Target, the RusA family crossover junction endodeoxyribonuclease from Clostridium: MEKFRVAFIVPGEPKGKGRPRFNTKTGRTYTPGDTINYENLVKVQYQTLVGDKYTDKPIEAVITCYYGMPKSMSKSNREKVYHGKLRPTKKPDLDNIAKIVLDSLNGLAYKDDSQVVSLRIDKHYADKPLVKVELYEVEHE

Starting nanobody binder, numbered sequentially: QVQLVESGGALVQPGGSLRLSCAASGFTSSPIPARWYRQAPGKEREWVAGMILVTGSTSYEDSVKGRFTISRDDARNTVYLQMNSLKPEDTAVYYCNVENRYNYWGQGTQVTVSS

Folding the sequences together gives this model.
């Protein structure tokens, strides 16, 4: 039986989970629309690129966040990106990205992101922004 | 386990060409940035070329621009360095460097450009 191992990409600038907002007219909290849109994109990318693979086992998640190199970035700084010597230090923060990505996969890759027992997440620059997501079953004893 | 194996280093005459290969095994998906470095005797290791593998975008050290080309073969999980118009100054041990969760290095392959 083949081990659960999947990888997919989410195009566009990395997004974090937006804080719930309070609507002073209705007295209700709500999730910002760009958060909902990004969550839907993650789900669509999983379904399109991976399909219906699902696991009930513990998972290691590896998330690589590629932030776009700003148009204003100097030639010298662009070279540092290719040297591996320049990383983004701007928002969104990695914990917020991990939250939105892993929550979006509930009911698709796994039942609940509590199944993620190991998480690695990193920031990098790229010429085109995207988030790469890899999920592996954890080898146990 | 992830392994990198460089190959293709040889003795060539000035003006000659070589193609270096970096075969990667044990990766579960496409590696993130691949780089070539070189180290001449008695000198510091220097960056030569890099590729953002997820997008295919490339960059080169100025002294090799137009002569060297980094490329890949996704089916073979291999990164290449095509070296044309070789000069004695290109003599070095060439190393590949691939990043996938960890920063991996190969053992190196010797390139000697001599008449």
């Amino acid at each position: 039986m083949e081990k659960f191992r999947v990888a997919f990409i989410v195009p566009g600038e990395p997004k974090g989970k937006g804080r719930p907002r309070f609507n002073t007219k209705t007295g209700r909290t709500y999730t910002p629309g760009d958060t909902i849109n990004y969550e839907n994109l993650v789900k669509v990318q999983y379904q399109t690129l991976v399909g219906d693979k699902y696991t009930d086992k513990p998972i290691e998640a590896v998330i690589t966040c590629y932030y776009g190199m700003p148009k204003s970035m100097s030639k010298s700084n662009r070279e540092k990106v290719y040297h591996g010597k320049l990383r983004p230090t701007k928002k969104p923060d990695l914990d917020n990205i991990a939250k939105i990505v892993l929550d979006s996969l509930n009911g698709l890759a796994y039942k609940d992101d509590s199944q993620v027992v190991s998480l690695r997440i990193d920031k990098h620059y790229a010429d085109k922004p995207l988030v790469k997501v890899e999920l592996y079953e954890v080898e146990h004893e | 386990q992830v392994q990198l194996v460089e190959s293709g280093g040889a003795l060539v005459q000035p003006g000659g060409s070589l193609r270096l290969s970096c075969a990667a095994s044990g990766f579960t998906s496409s590696p993130i940035p691949a780089r070539w470095y070189r180290q001449a005797p008695g000198k510091e290791r220097e960056w030569v070329a890099g590729m953002i593998l997820v997008t295919g975008s490339t960059s080169y050290e100025d002294s090799v621009k137009g002569r060297f080309t980094i490329s890949r073969d996704d089916a073979r999980n291999t990164v290449y360095l095509q070296m044309n118009s070789l000069k004695p100054e290109d003599t070095a041990v060439y190393y590949c460097n691939v990043e996938n969760r960890y920063n991996y290095w190969g053992q190196g392959t010797q390139v000697t450009v001599s008449s």

All structures and changes in binding were computational predictions, and none was confirmed by measurement.

## Variant 1: I32Y and G56F

The substitutions I32Y in CDR1 and G56F in CDR2 had a positive predicted effect relative to the starting design. Ile32 had rested against target Thr64 and Tyr66, whereas Tyr32 only grazed target Lys132. Position 56, previously without a stable contact, gained a backbone hydrogen bond to target Asp127. Binder Ile52 and Leu53 also engaged Asp127, and Leu53 met target Tyr66, although binder Ser57 lost its hydrogen bond to target Tyr82. Closer CDR2 pairing may explain the gain, but neither substitution was isolated. Both were kept in the current lead.

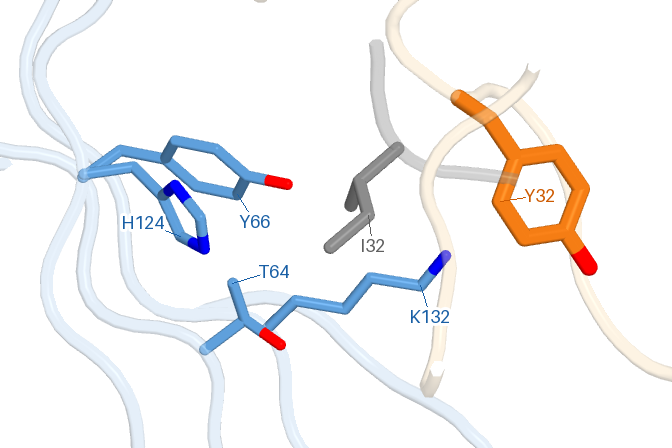
I32Y with target Thr64, Tyr66, His124 and Lys132, showing the old side chain in gray, the new one in orange and target residues in blue. Each close-up shows one of several predicted models, with close polar atoms joined by dashes; the text counts only contacts that most of the models share.

## Variant 2: T58I

T58I in CDR2 came out far behind the current lead in the prediction and was dropped. Both threonine and isoleucine made only marginal contact with target Tyr82, so the contacts did not explain the loss.

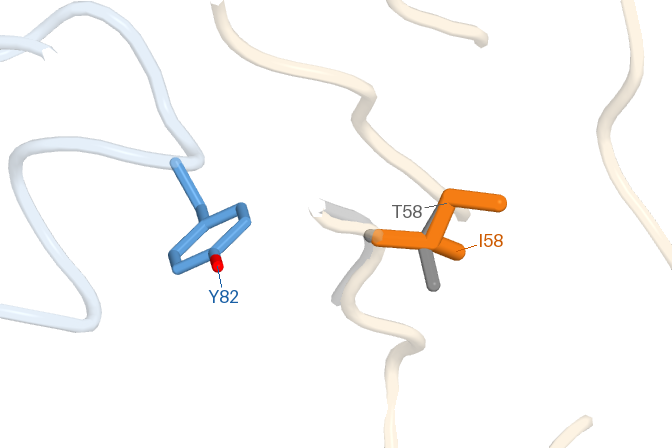
T58I beside target Tyr82.

## Variant 3: T58F

For T58F, the predicted effect was strongly negative, and the lead was unchanged. Thr58 had only brushed target Tyr82, yet the phenylalanine variant could not be placed reliably on the target. With two hydrophobic replacements faring poorly, the small, polar threonine may have helped maintain the shape of CDR2.

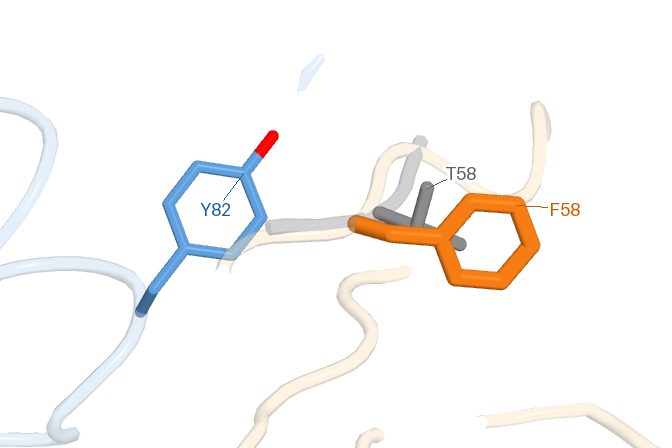
T58F beside target Tyr82.

## Variant 4: S30G and T58G

Combining S30G in CDR1 with T58G put the design far behind in the prediction, and neither was kept. Ser30 had lightly touched target Lys132, as Thr58 had target Tyr82. No dependable complex emerged. The glycines may have made the loops too flexible, though their separate effects were unknown.

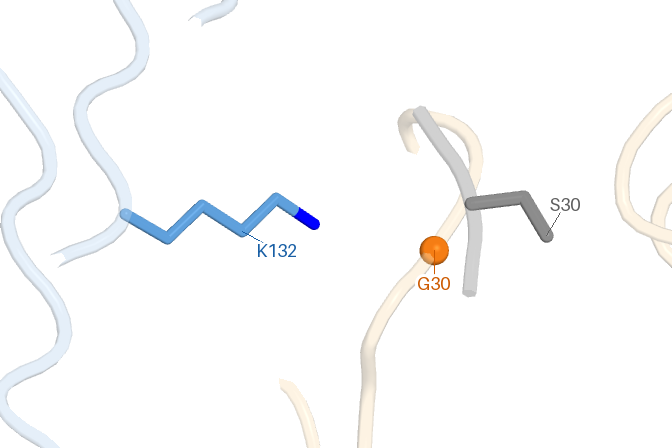
S30G near target Lys132.

## Variant 5: S30I

S30I came out ahead in the prediction and joined the current lead. Where serine had scarcely reached target Lys132, isoleucine lay against target Ala7, Lys132 and Glu134. Its branched hydrocarbon probably suited this strand surface, since lysine and glutamate offer nonpolar stems beneath their charged tips. Binder Gly26 gained a backbone hydrogen bond to target Arg5 and binder Glu99 met target His124, while binder Ser57 lost packing and a backbone hydrogen bond with target Asp127.

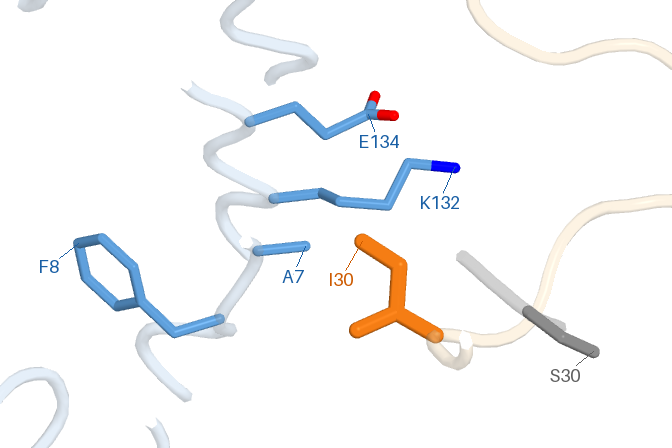
S30I with target Ala7, Phe8, Lys132 and Glu134.

## Variant 6: T55V and S59L

The CDR2 pair T55V and S59L had a negative predicted effect and was discarded. Val55 retained the backbone hydrogen bond to target Asp127 and stayed against target Lys128, but lacked threonine's side-chain bond to Asp127. Leu59 still met target Tyr82 but exchanged serine's hydrogen bond to target Glu79 for simple packing. Removing hydroxyls that served acidic partners was the likely cost.

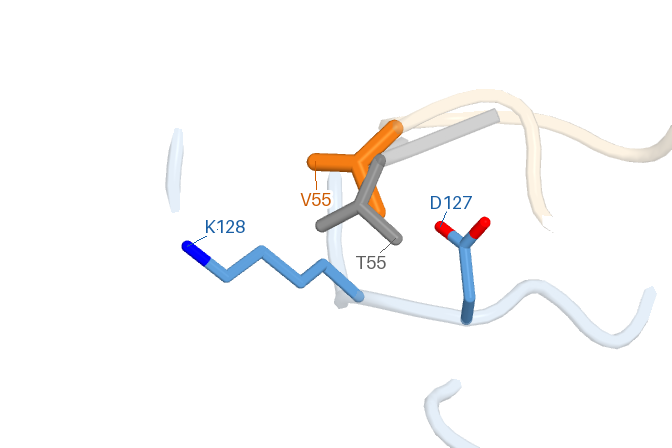
T55V with target Asp127 and Lys128.

## Variant 7: V54Q

The prediction placed V54Q in CDR2 far behind, so valine stayed. Glutamine preserved the backbone hydrogen bond to target Asp127 and the contacts with target Lys128 and Leu130. Elsewhere, binder Thr28 lost its packing against target Tyr136, as did binder Glu99 against target His124. A polar amide was probably a poorer neighbour for the target leucine than compact, nonpolar valine.

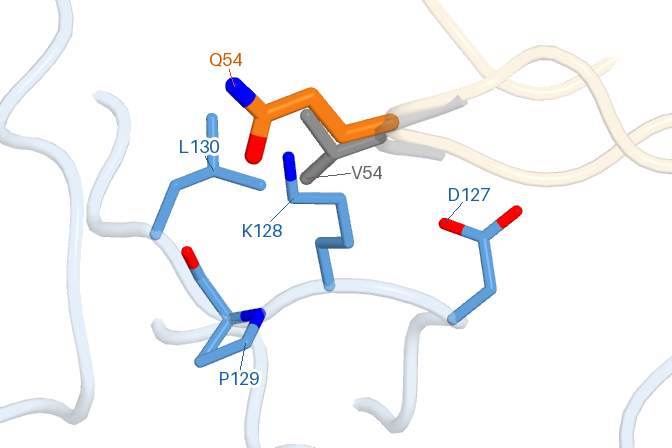
V54Q with target Asp127, Lys128, Pro129 and Leu130.

## Variant 8: T28N and L53G

T28N in CDR1 and L53G in CDR2 together had a strongly negative predicted effect and were not retained. Asn28 kept threonine's contact with target Tyr136 but not with target Ala7. Gly53 gave up leucine's packing against target Tyr66 and its backbone pairing with target Asp127, remaining only loosely near the target. Binder Ile52 shifted from target Asp127 to target Met69. Either loop may have been loosened.

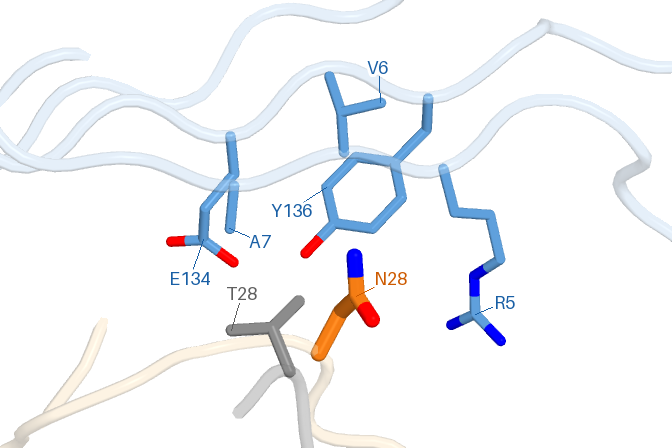
T28N with target Arg5, Ala7, Glu134 and Tyr136.

## Variant 9: T55K and R101Y

With T55K in CDR2 and R101Y in CDR3, the design fell far behind in the prediction and was set aside. Thr55 had hydrogen-bonded to target Asp127, while Arg101 had formed a salt bridge with target Glu60 and lain against target Val62 and Tyr136. Tyrosine could not supply that charge, and lysine may have been too long at position 55, but the new binding geometry was uncertain.

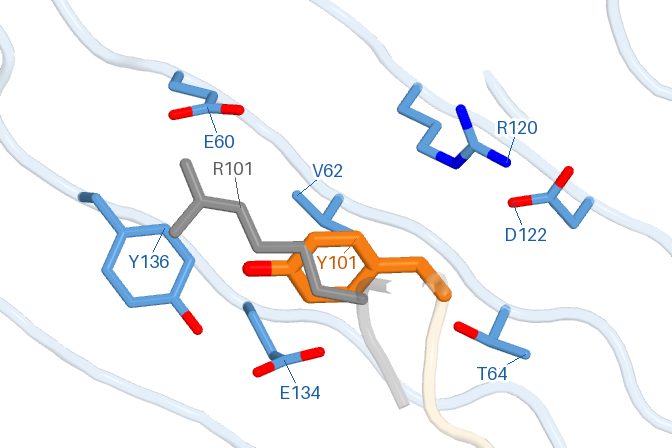
R101Y with target Glu60, Val62, Arg120 and Tyr136.

## Variant 10: T28W and I52W

The predicted effect of T28W with I52W was strongly negative, leaving the lead unchanged. Thr28 had sat against target Ala7 and Tyr136, and Ile52, in CDR2, against target Val81, Tyr82 and Asp127. No reliable arrangement was found for the variant. One or both indole rings may have exceeded the available space.

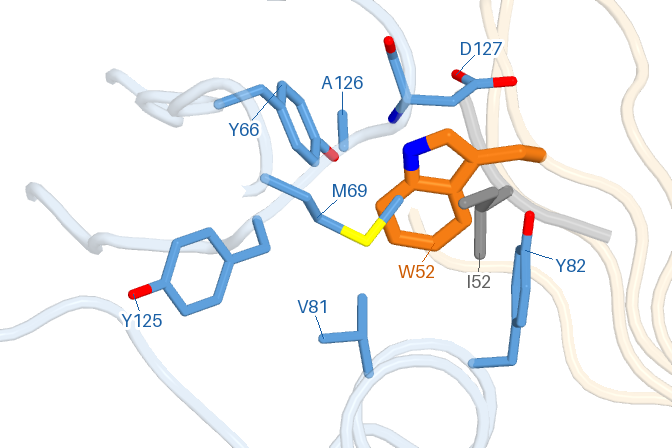
I52W with target Tyr66, Val81, Tyr82 and Asp127.

## Variant 11: L53F and R101F

L53F with R101F came out behind in the prediction and was dropped. Phe53 kept leucine's contacts with target Tyr66 and Asp127 and added target Leu130. Phe101 leaned on target Arg120 but lost the backbone hydrogen bond to it, the salt bridge to target Glu60 and the packing against target Val62 and Tyr136. These losses may have outweighed the added CDR2 contact.

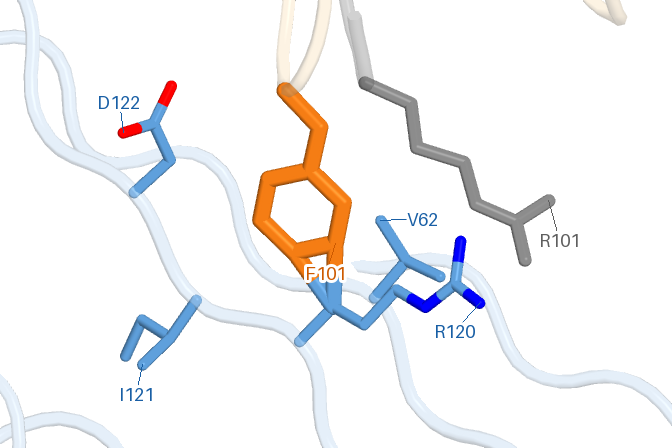
R101F with target Val62, Arg120 and Asp122, with the old binder superimposed on the new pose.

## Variant 12: T28R and Y32W

The CDR1 pair T28R and Y32W came out about level in the prediction and was not adopted. Arg28 stayed against target Tyr136 and traded contact with target Ala7 for a salt bridge to target Glu60. Tyr32 had only skimmed target Lys132, and Trp32 found no lasting partner. New hydrogen bonds to target Asp127 and Glu134 may have been offset by lost contacts with target Arg5, Val62 and His124.

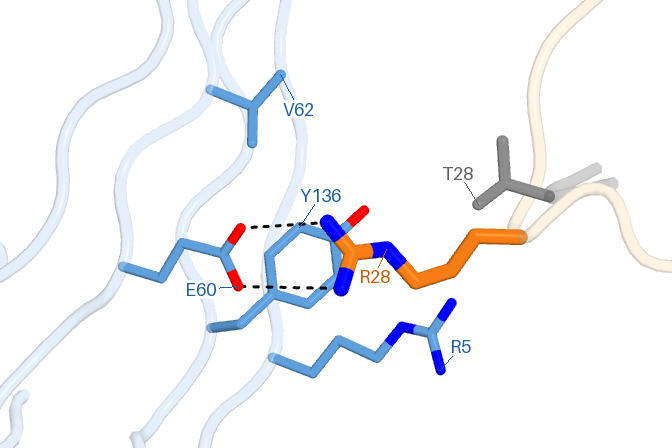
T28R with target Arg5, Glu60, Val62 and Tyr136, with the old binder superimposed on the new pose.

## Variant 13: T28D and S57Y

Pairing T28D with S57Y gave a large negative predicted effect, and both were discarded. Ser57 in CDR2 had touched target Tyr82 and hydrogen-bonded to target Asp127, while Thr28 had met target Ala7 and Tyr136. The variant's placement was unresolved. Tyrosine may have crowded the serine's site, or aspartate may have been repelled by target Glu60.

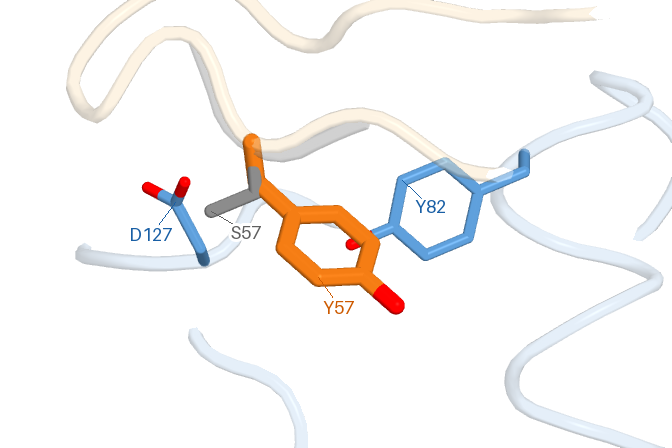
S57Y with target Tyr82 and Asp127, with the variant superimposed on the earlier design's pose.

## Variant 14: V54K and N100D

V54K in CDR2 and N100D in CDR3 finished far behind in the prediction and were not kept. Val54 had rested against target Lys128 and Leu130, and Asn100 had been just within reach of target Lys132 and Glu134. Repulsion between Lys54 and target Lys128, or Asp100 and target Glu134, was plausible, but there was no trustworthy complex to show it.

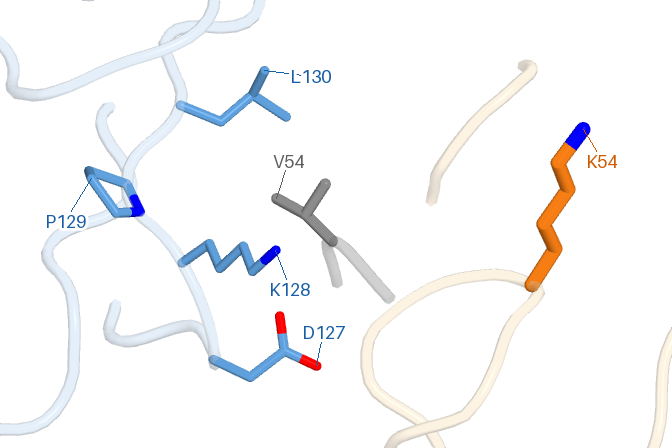
V54K with target Asp127, Lys128 and Leu130, with the variant superimposed on the earlier design's pose.

## Variant 15: I52E and R101F

For I52E with R101F, the predicted effect was strongly negative, and the current lead stood. The new contacts could not be established. Glutamate put a charge where Ile52 had met target Val81, Tyr82 and the acidic Asp127, while phenylalanine removed the charge that had paired with target Glu60. Either could have contributed.

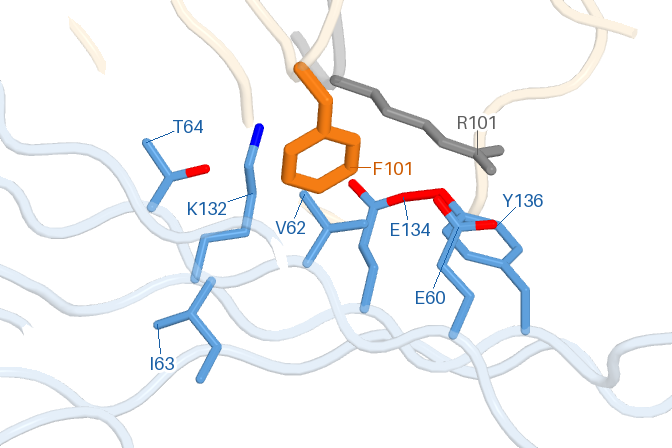
R101F with target Glu60, Val62, Thr64 and Tyr136.

## Variant 16: G50Y and I52L

The CDR2 substitutions G50Y and I52L came out far behind in the prediction and were dropped. Tyr50 pressed against target Tyr82, which glycine had hardly reached, but Leu52 lost target Val81 and Tyr82, keeping only Asp127. Binder Leu53 also lost its backbone pairing with target Asp127. Added bulk or altered branching may have displaced the loop.

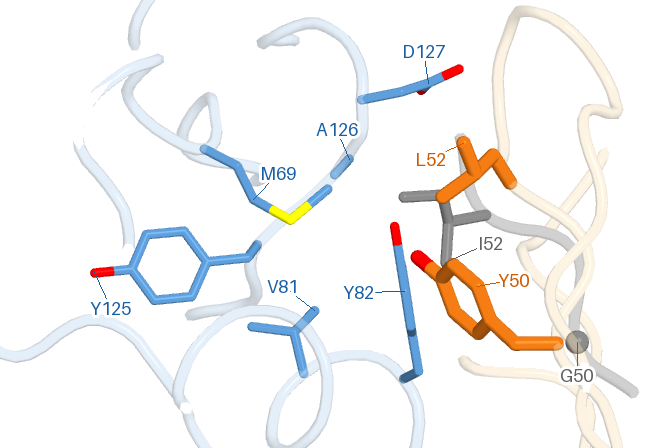
I52L and G50Y with target Met69, Val81, Tyr82 and Asp127.

## Variant 17: I30R

The predicted effect of I30R was roughly neutral, and isoleucine was retained. Arginine held none of isoleucine's contacts with target Ala7, Lys132 and Glu134, although binder Ser29 moved against target Glu134. The contacts did not fully explain this tolerance, which suggested that hydrophobic packing at position 30 was not essential.

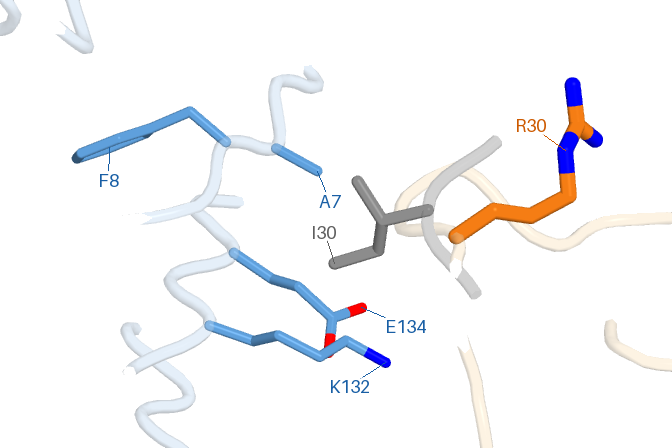
I30R with target Ala7, Phe8, Lys132 and Glu134.

## Variant 18: P33Q

P33Q in CDR1 came out far ahead in the prediction and became the current lead. Proline had only grazed target Tyr66, whereas glutamine hydrogen-bonded to the backbone of target Val81 and lay against target Tyr82. The binder shifted, bringing its Tyr32 onto target Tyr66 and giving its Ile30 backbone hydrogen bonds to target Lys132 and Glu134. A hydrogen bond to target Arg5 and some packing against target Ala7 and Tyr136 were lost. The gain probably reflected the amide's reach to the target helix, perhaps aided by release of proline's backbone constraint.

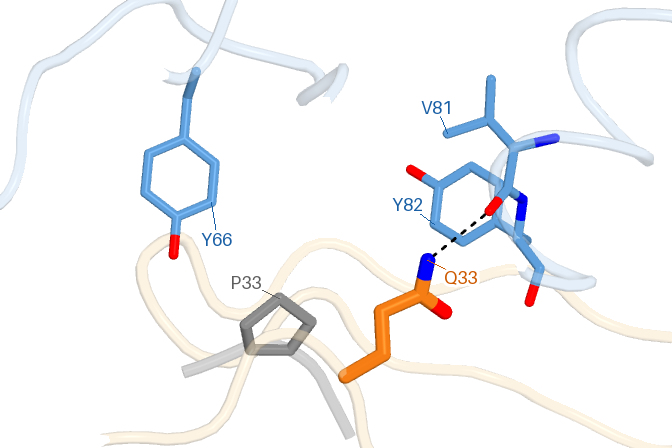
P33Q with target Tyr66, Val81 and Tyr82.

## What the predictions favored

The best design carried S30I, I32Y, P33Q and G56F and came out far ahead of the start in the prediction, with a confidently modelled interface.

Final sequence: QVQLVESGGALVQPGGSLRLSCAASGFTSIPYQARWYRQAPGKEREWVAGMILVTFSTSYEDSVKGRFTISRDDARNTVYLQMNSLKPEDTAVYYCNVENRYNYWGQGTQVTVSS

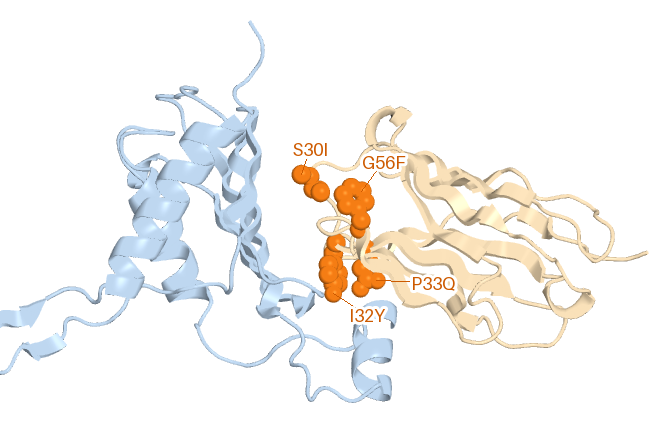
The final complex, with the target in pale blue, the binder in pale orange and side chains that differ from the start as orange spheres.

The modelled interface centred on target Tyr82, which was surrounded by binder Gln33, Arg35, Trp47, Ile52, Ser57 and Ser59. Here the predictions favored glutamine at position 33, a side chain able to hydrogen-bond to the helix backbone. Around target Tyr66 and Ala126 to Leu130, they favored aliphatic residues at binder positions 52 to 54 and small hydroxyl residues at 55 and 57, with serine also retained at 59. Much of this CDR2 evidence came from paired substitutions.

Along the target strands, binder Ile30 met Lys132 and Glu134, although arginine had served about as well before the shift. Binder Tyr32 met target Tyr66 and His124, but its benefit was never separated from that of Phe56, which ended without a steady target contact. Every variant with an aromatic replacement for binder Arg101 fell behind, always alongside another substitution, yet the arginine's final role was unclear: it lay beside like-charged target Arg120 without its earlier salt bridge.

The predictions argued most directly against replacing binder Thr58, despite its minimal contact, and against a long polar residue at position 54. Paired substitutions also pointed away from bulk or charge at 52, glycine at 53 and removal of the CDR2 hydroxyls.